# Reshaping a nanobody against a RES domain protein

The target is a RES domain-containing protein from *Photobacterium*.

Target sequence: MITNLFRASPEIYLNNLDGKGGSYANGARWNPAGYPIVYLASSASTALLEMANYIPHPELVPDNYRLGRYEIPTNLIDTYDKSKLPKNWDEYPHPQSTQQIGKAWLDNGSNVALRLPSSAVPGGYDDIVIFNPCHPKAGELKFIEALPLAYSSRMFSGLSKD

Starting nanobody, numbered sequentially along the chain: QVQLQESGGGLVQAGGSLRLSCAASGRTSSIYAMGWFRQAPGKEREFVTAIRWESGLTNYADSVKGRFTISRDNAKNTAYLQMNSLKPEDTAVYYCAGSGRYFSVREEKYDYWGQGTQVTVSS

Predicted starting complex, target first:
Amino acid sequence: MITNLFRASPEIYLNNLDGKGGSYANGARWNPAGYPIVYLASSASTALLEMANYIPHPELVPDNYRLGRYEIPTNLIDTYDKSKLPKNWDEYPHPQSTQQIGKAWLDNGSNVALRLPSSAVPGGYDDIVIFNPCHPKAGELKFIEALPLAYSSRMFSGLSKD
Amino acid sequence: QVQLQESGGGLVQAGGSLRLSCAASGRTSSIYAMGWFRQAPGKEREFVTAIRWESGLTNYADSVKGRFTISRDNAKNTAYLQMNSLKPEDTAVYYCAGSGRYFSVREEKYDYWGQGTQVTVSS
């Protein structure tokens, strides 16, 4: 069984899965700085919503951004028990509590990927997936295609009436 | 419309090298990505490698990583496949393919196809 995963990023980085980008350099919600990691989304729409946290308008999206699609065997993805989430998991800026969850999971090394809630969707009803590039089976995550980024100005046409 | 023509196929001993070329003609400004697929006798056609024309982003099938290198020369509208450390299982007809919109490992995303060139690797 195969699961599709997604990421919006500059095109030249889509097939770089070494986990040593910005999240590695600066930390992010689910990892402290210095931990190789790749953040992916469980759907194309969630990937676009995650990007919107950094790029809030289509006109700000650099021309070199693309939507990457990846495939991974479903059994290589663990699912985090959402009943154990800290109450502040979705705060902005991100709390240390979620970083410690991801750090512990990376240190354990039990699987290739971990499904976690996306803070871009209230209530955690959509998921992101963090990927451990240091896992012995990391090569099972395959880059399949780069797609045009559909971040349409139509999504913002209602805002122009404010 | 884009026309694609492969060249450089032939017979080579295991461990040897070949370089395939794919020359594009016609409306080449519409090329978004170029790729190589191969089909061995009795098998389905499979992805080998692709290159995103403008950016140079590449993808490789696991079976060829480290041995094959795709490149392109935009001025000549030509893609190249350098095949090193060839094995008998690399024996196949190699097809060049072009896409106007997608960079993908999936053959149905490719709009333009060459006729194929035979590569035979003997033991």

Every structure and binding effect described here is a computational prediction, not a measurement.

## CDR2 and the target's E11 and N15

The binder's T58, in CDR2, hydrogen-bonds through its backbone to the target's N15. Does binding get better or worse with T58->A?

Much worse, the prediction says. A58 keeps the backbone bond, but its neighbour L57 no longer rests against the target's F143. Threonine's branched side chain may help hold this stretch in shape.

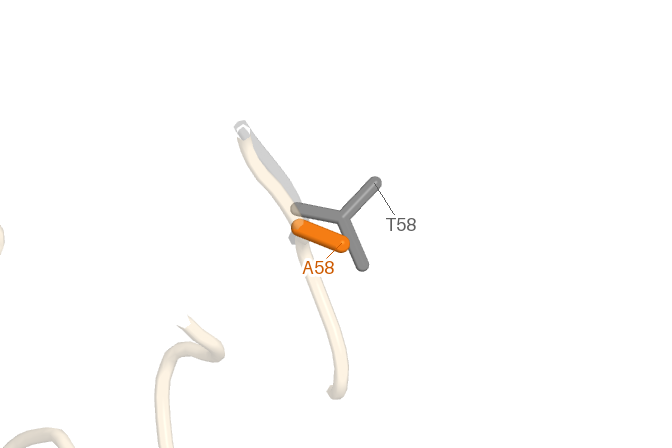
T58->A, with the old side chain gray and the new one orange; target residues, blue in close-ups, are too distant to appear here. These views use one predicted model apiece and draw its polar contacts as dashes; the text counts only contacts that most of the models share.

The next variant combines T58->F, N59->L and R101->K. Besides T58's bond, N59 hydrogen-bonds to the target's N15 and F143 backbone, while R101 grazes its P148. Does the binder become less sticky?

Yes, it is predicted to be far less sticky, and it cannot be placed reliably on the target. Leucine cannot make asparagine's side-chain hydrogen bonds, a plausible cause, though the other changes may contribute.

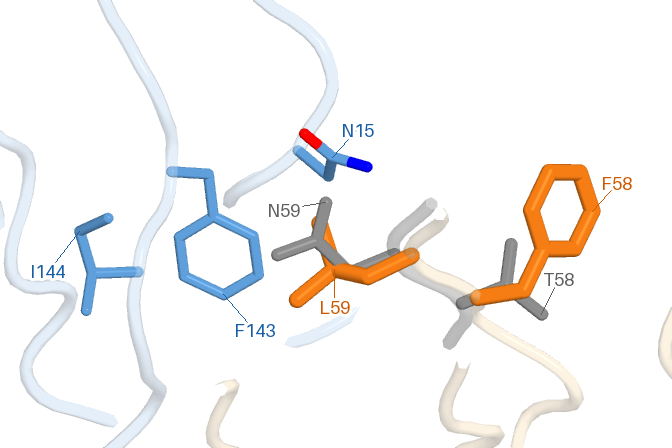
N59->L and T58->F, with the target's N15, F143 and I144.

The binder's S55 hydrogen-bonds to the target's E11, and R106 lies against the target's I144, near the similarly positive R69. How would you characterise binding after S55->T and R106->H?

Greatly impaired, in the model. H106 keeps the I144 contact and hydrogen-bonds to R69, but T55 only brushes the target's E11 and I12. Losing the E11 bond may outweigh any relief from charge repulsion, or the arginine may itself be useful.

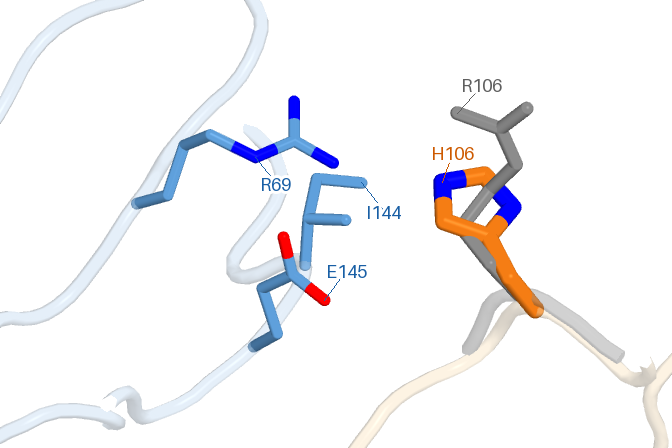
R106->H beside the target's R69, I144 and E145.

The binder's G56 has no lasting contact with the target. What is G56->D likely to do to binding?

It is predicted to enhance it, and this variant becomes the parent sequence on which further changes are made. D56 makes no lasting contact either, but the binder's Y32 now leans on the target's P148, and S55 on the target's E11. Replacing a flexible glycine may steady CDR2.

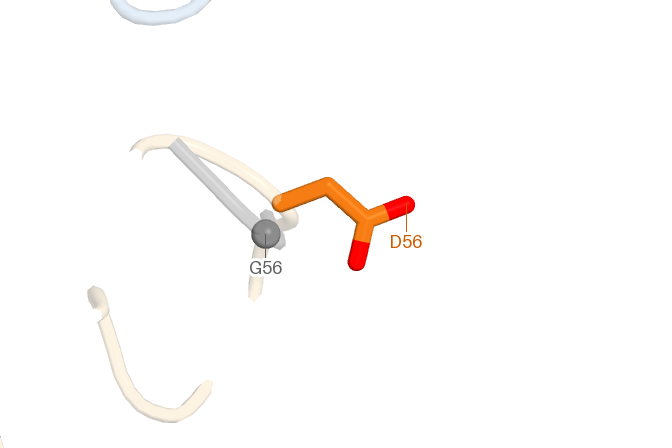
G56->D, with no target residue near enough to draw.

Now take Y32->K, R52->S and E54->R together. Y32 touches the target's P148 and hydrogen-bonds to its R66. R52 forms a salt bridge with the target's E11 but also sits near R66, and E54 has no regular partner. Does binding get worse or better?

Better, by prediction, and all three changes join the parent sequence. S52 hydrogen-bonds to E11, while K32 and R54 hold no steady contacts. The binder's L57 and Y102 gain packing against the target's N15 and P148 respectively, though S55 and F103 lose some. Serine may help by engaging E11 without putting a positive charge beside R66, but its share cannot be separated out.

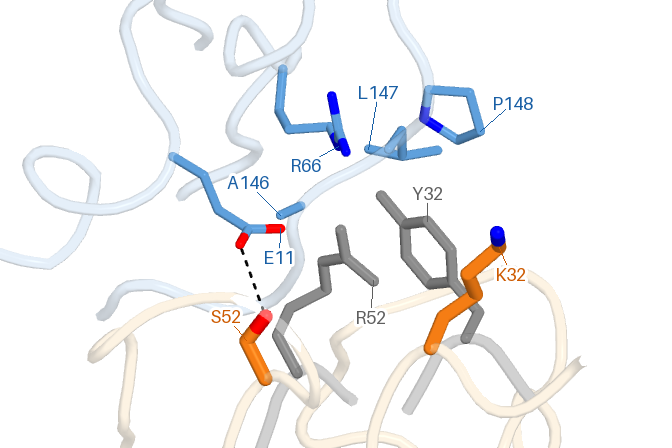
R52->S and Y32->K, with the target's E11, R66 and A146 to P148.

The binder's S52, T58 and S104 hydrogen-bond to the target's E11, N15 and E145 respectively. With S52->K, T58->Q and S104->F, does it become less sticky?

Yes, the computed loss is large, and no dependable bound structure emerges. Each change puts a larger side chain in place of a small hydroxyl-bearing one, so crowding and lost hydrogen bonds are both possible.

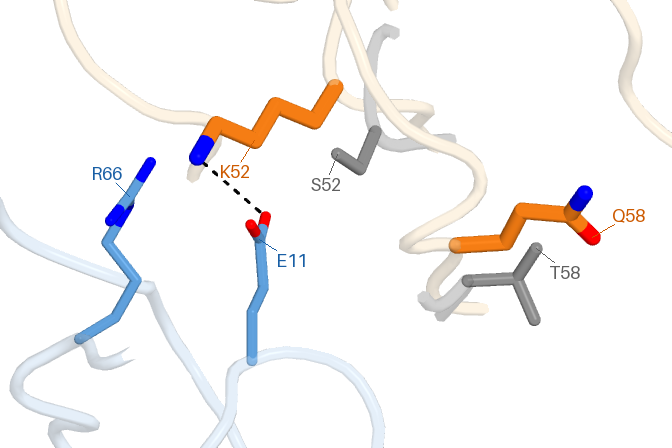
S52->K and T58->Q, with the target's E11 and R66.

## Along the target's F143 to P148 stretch

In CDR3, Y102 rests on the target's L147 and P148, while S104 nestles against its hydrogen-bond partner, the target's E145. How would you describe binding with Y102->Q and S104->L?

Severely impaired, according to the prediction, with no trustworthy placement of the binder. This variant also gives position 104 a bulky hydrophobic group, a poor partner for glutamate, although losing the ring at 102 could matter too.

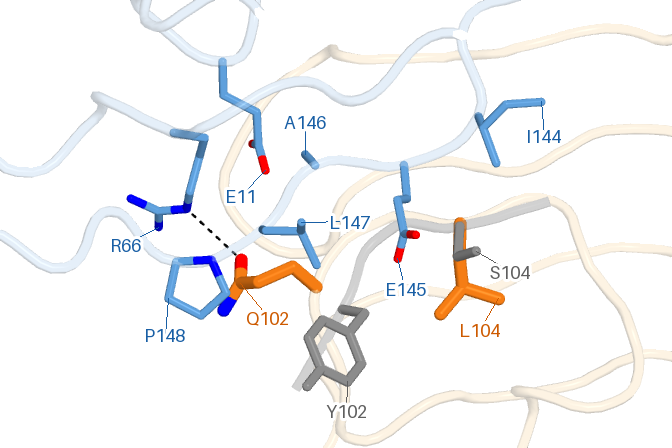
Y102->Q and S104->L, with the target's E11, R66 and I144 to P148.

The binder's R101 only skims the target's P148, whereas Y102 lies against both that proline and L147. What are R101->K and Y102->W likely to do?

Little or nothing, the model suggests, so the parent sequence stays. K101 skims P148 as arginine did, and W102 keeps the packing on L147 but not on P148. Preserving the charge at one position and a large ring at the other seems to be enough.

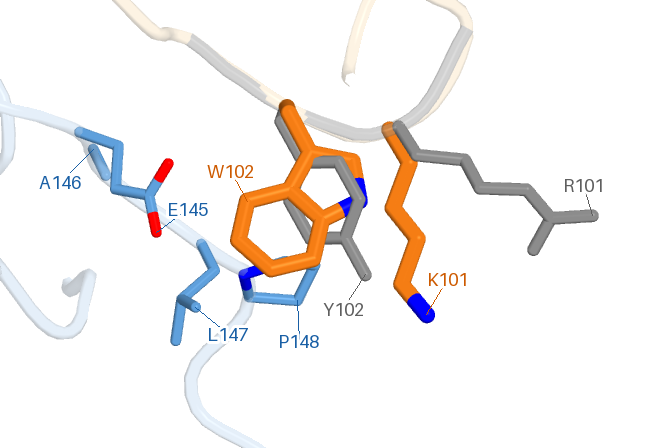
Y102->W and R101->K beside the target's E145 to P148.

In the parent sequence, R106 touches the target's I144 and, despite the nearby R69, forms a salt bridge with the target's E71. With R106->W, does the binder's hold on the target tighten or loosen?

It is predicted to loosen. W106 lies against R69 and I144 but cannot form the salt bridge. The attraction to E71 appears to be worth more than the added packing and the removal of a repulsion.

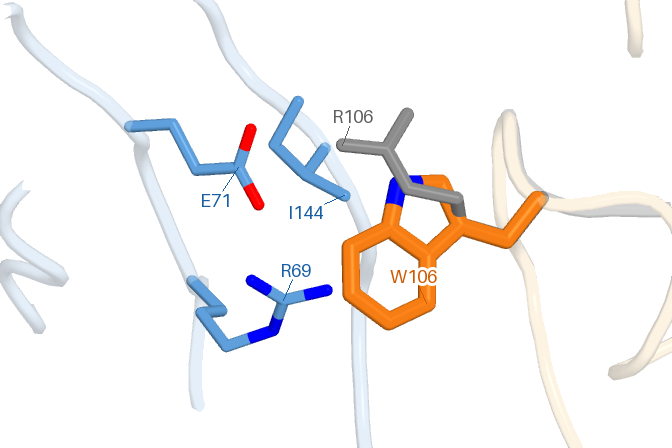
R106->W with the target's R69, E71 and I144.

Consider S55->R, Y102->H and F103->Y. S55 bonds to the target's E11, and Y102 covers its L147 and P148. F103 touches the target's F143 and shares a backbone hydrogen bond with its A146. Does the binder lose stickiness?

Yes, a great deal in the model. R55 lies along the target's E11 and N64 and forms a salt bridge with its D63. H102 keeps L147 and bonds to the target's E145, while Y103 retains the old contacts and adds packing on A146. These gains apparently cannot offset the costs, which may include the lost E11 hydrogen bond and P148 contact.

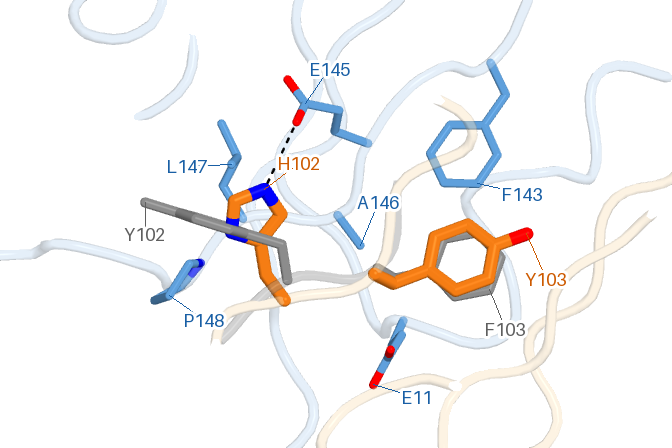
F103->Y and Y102->H, with the target's E11, F143 and E145 to P148.

The binder's N59 links the target's N15 and F143 backbone through hydrogen bonds. How would you characterise the outcome of N59->R?

Predicted binding is impaired. R59 keeps the bond to F143 but loses the one to N15. Asparagine's short amide, which both donates and accepts hydrogen bonds, seems better suited to serving both partners.

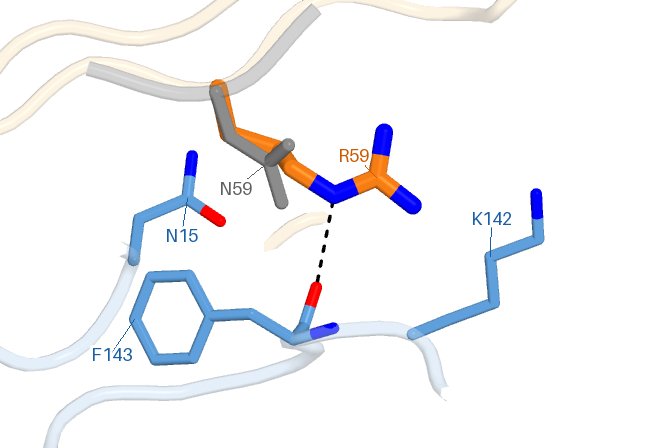
N59->R with the target's N15, K142 and F143.

What are S55->R and Y102->H likely to do with F103 left alone? Again, the serine being replaced bonds to the target's E11, and the tyrosine rests on its L147 and P148.

They are expected to diminish binding. R55 again trades the E11 hydrogen bond for packing and a salt bridge with the target's D63. H102 bonds to the target's E145 and touches its A146 and L147. The binder also loses L57's contact with the target's N15 and K109's salt bridge to E145. The drop is smaller than with F103->Y included, suggesting that tyrosine's extra hydroxyl is a burden in that combination.

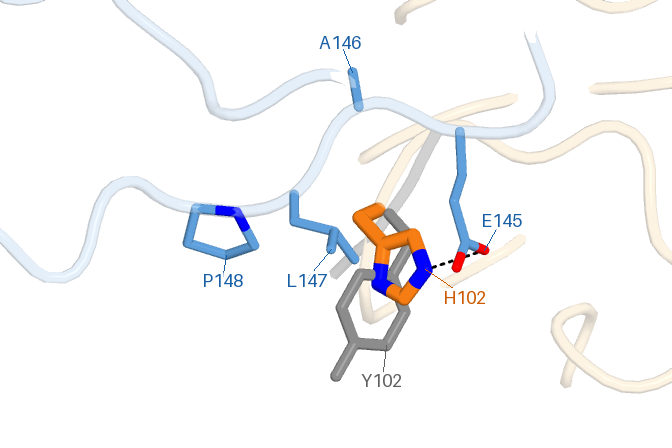
Y102->H beside the target's E145 to P148.

## The middle of CDR3 and its surroundings

The binder's S99 has no stable target contact, while F103 touches the target's F143 and pairs backbone to backbone with its A146. Can you tell whether binding gets worse or better with S99->T and F103->L?

Better, as computed, and both changes enter the parent sequence. T99 still has no stable contact, and L103 keeps the backbone bond while giving up F143. Next door, Y102 gains packing on the target's R66 and A146. The pair may let the loop settle more closely, though neither change can be credited alone.

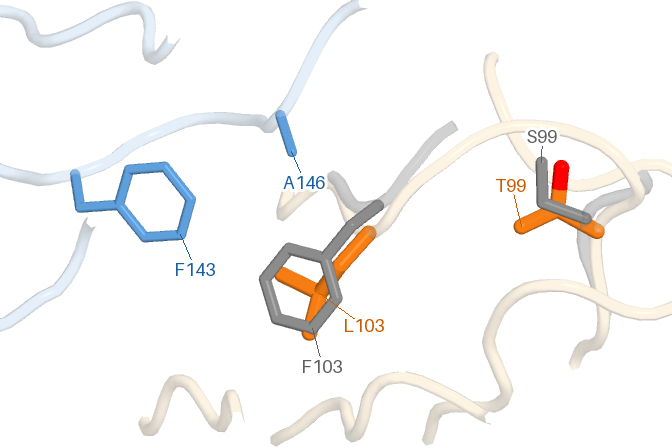
F103->L and S99->T, with the target's F143 and A146.

Next come T99->L, L103->F and K109->R. T99 lacks a steady partner, L103 has its backbone bond to the target's A146, and K109 forms a salt bridge with the target's E145. Is this binder less sticky?

Yes, it is modelled as less sticky. L99 finds no partner, R109 keeps the bridge, and F103 regains the target's F143, but Y102 loses its new contacts with the target's R66 and A146. That fits the idea that how Y102 sits matters more than having a ring at 103.

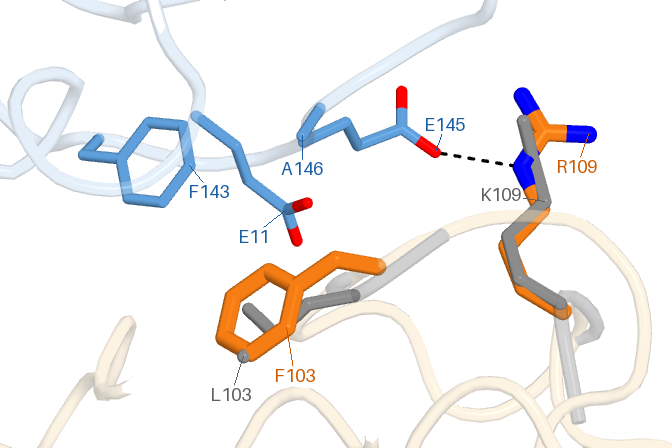
L103->F and K109->R, with the target's E11, F143, E145 and A146.

The binder's L103 holds the target's A146 through its backbone. How would you describe binding after L103->V alone?

Essentially unchanged in the prediction, so leucine stays. V103 preserves the bond, and the binder's N59 picks up packing on the target's F143. A contact made by the main chain can plausibly accommodate either aliphatic side chain.

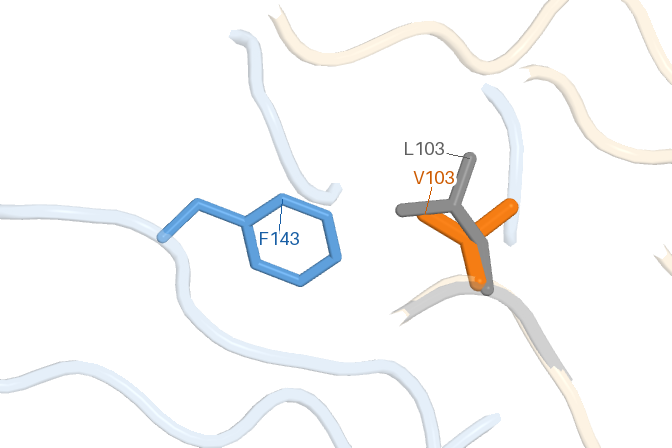
L103->V next to the target's F143.

## The target's E11, I144 and E145

The binder's S52 and S55 both hydrogen-bond to the target's E11. V105 sits against the target's I144, with their backbones bonded. What are S52->R, S55->N and V105->F likely to do?

They sharply diminish predicted binding, leaving the bound arrangement uncertain. Larger residues may crowd E11 or push the paired backbones apart. The starting design accommodates R52, so suspicion leans toward the other changes or the combination.

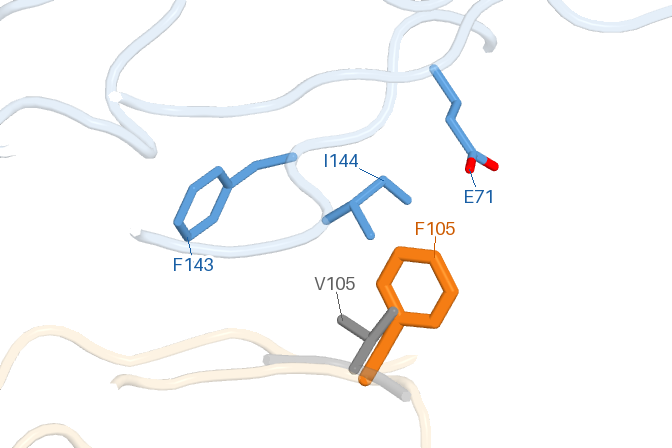
V105->F laid onto the parent sequence's pose, with the target's E71, F143 and I144.

The binder's R54 has no persistent contact, while K109 pairs with the target's E145. With R54->E and K109->A, does binding grow weaker or stronger?

Most likely neither, the model says, and the changes are not kept. E54 forms a salt bridge with the target's R66 but approaches its negative E11. The E145 bridge disappears, as does R106's bridge to the target's E71, while the binder's S55 and L57 gain packing on the target's I12 and L14. Gains and losses may roughly cancel.

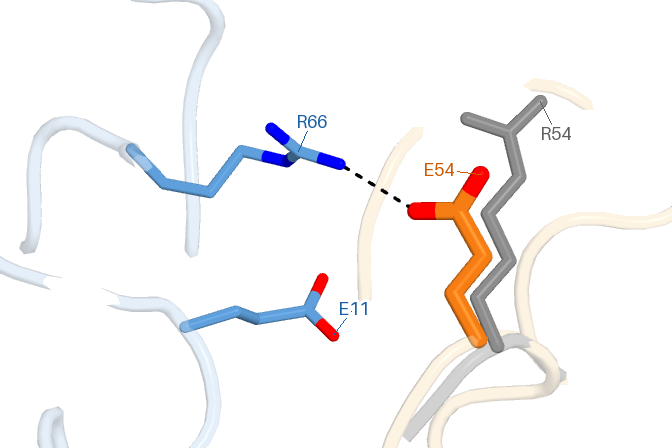
R54->E with the target's E11 and R66.

Y102 in the binder touches the target's R66, A146, L147 and P148, while L103 and S104 bond to the target's A146 and E145. With Y102->R, L103->F and S104->L, does the binder become less sticky?

Yes, far less by prediction, and no reliable complex results. Arginine at 102 could be repelled by R66, and leucine at 104 again removes the hydroxyl that suits E145. The individual effects remain unresolved.

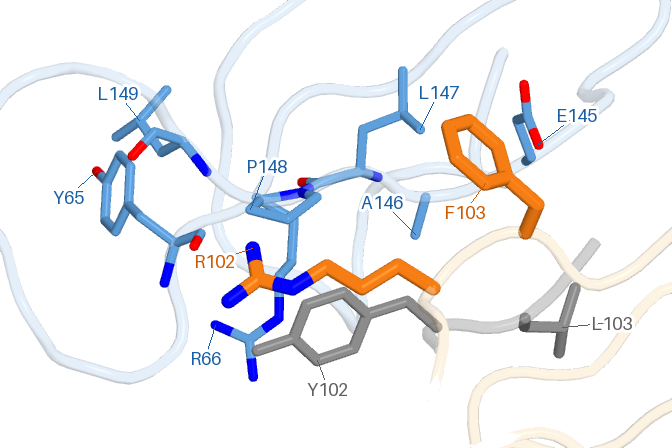
Y102->R and L103->F laid onto the parent sequence's pose, with target residues including R66 and E145 to L149.

## What this target wants from a binder

The best design carries Y32->K, R52->S, E54->R, G56->D, S99->T and F103->L. It is predicted to bind far better than the starting nanobody, with a confidently modelled interface.

Final sequence: QVQLQESGGGLVQAGGSLRLSCAASGRTSSIKAMGWFRQAPGKEREFVTAISWRSDLTNYADSVKGRFTISRDNAKNTAYLQMNSLKPEDTAVYYCAGTGRYLSVREEKYDYWGQGTQVTVSS

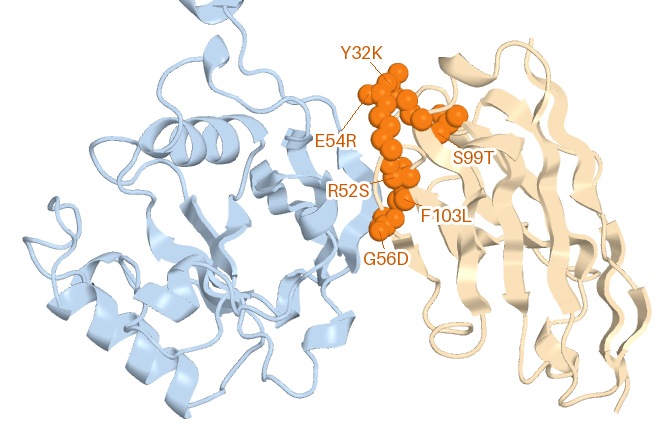
The final complex, with the target pale blue, the binder pale orange and side chains that differ from the start as orange spheres.

In CDR2, the predictions favor small hydrogen-bonding residues: serines at 52 and 55 for the target's E11, threonine at 58, and asparagine at 59 for the target's N15 and F143 backbone. The binder's L57 supplies hydrophobic packing, and aspartate is preferred to glycine at 56 despite making no steady contact. Nearby, framework D62 pairs with the target's K142.

In CDR3, they favor backbone bonds from 103 and 105 to the target's A146 and I144, with leucine or valine at 103 and valine at 105. Around these belong a large aromatic ring at 102 for the target's L147, serine at 104 for its E145, and arginine at 106 for its E71. The binder's K109 salt bridge looks dispensable, at least alongside R54->E.

The predictions argue against alanine at 58, arginine at 59 and tryptophan at 106. They also disfavor larger residues at 55 and bulky hydrophobic ones at 104, although that evidence comes only from combined changes. Overall, they favor preserving the short hydrogen bonds and backbone pairing over adding contacts with bigger side chains.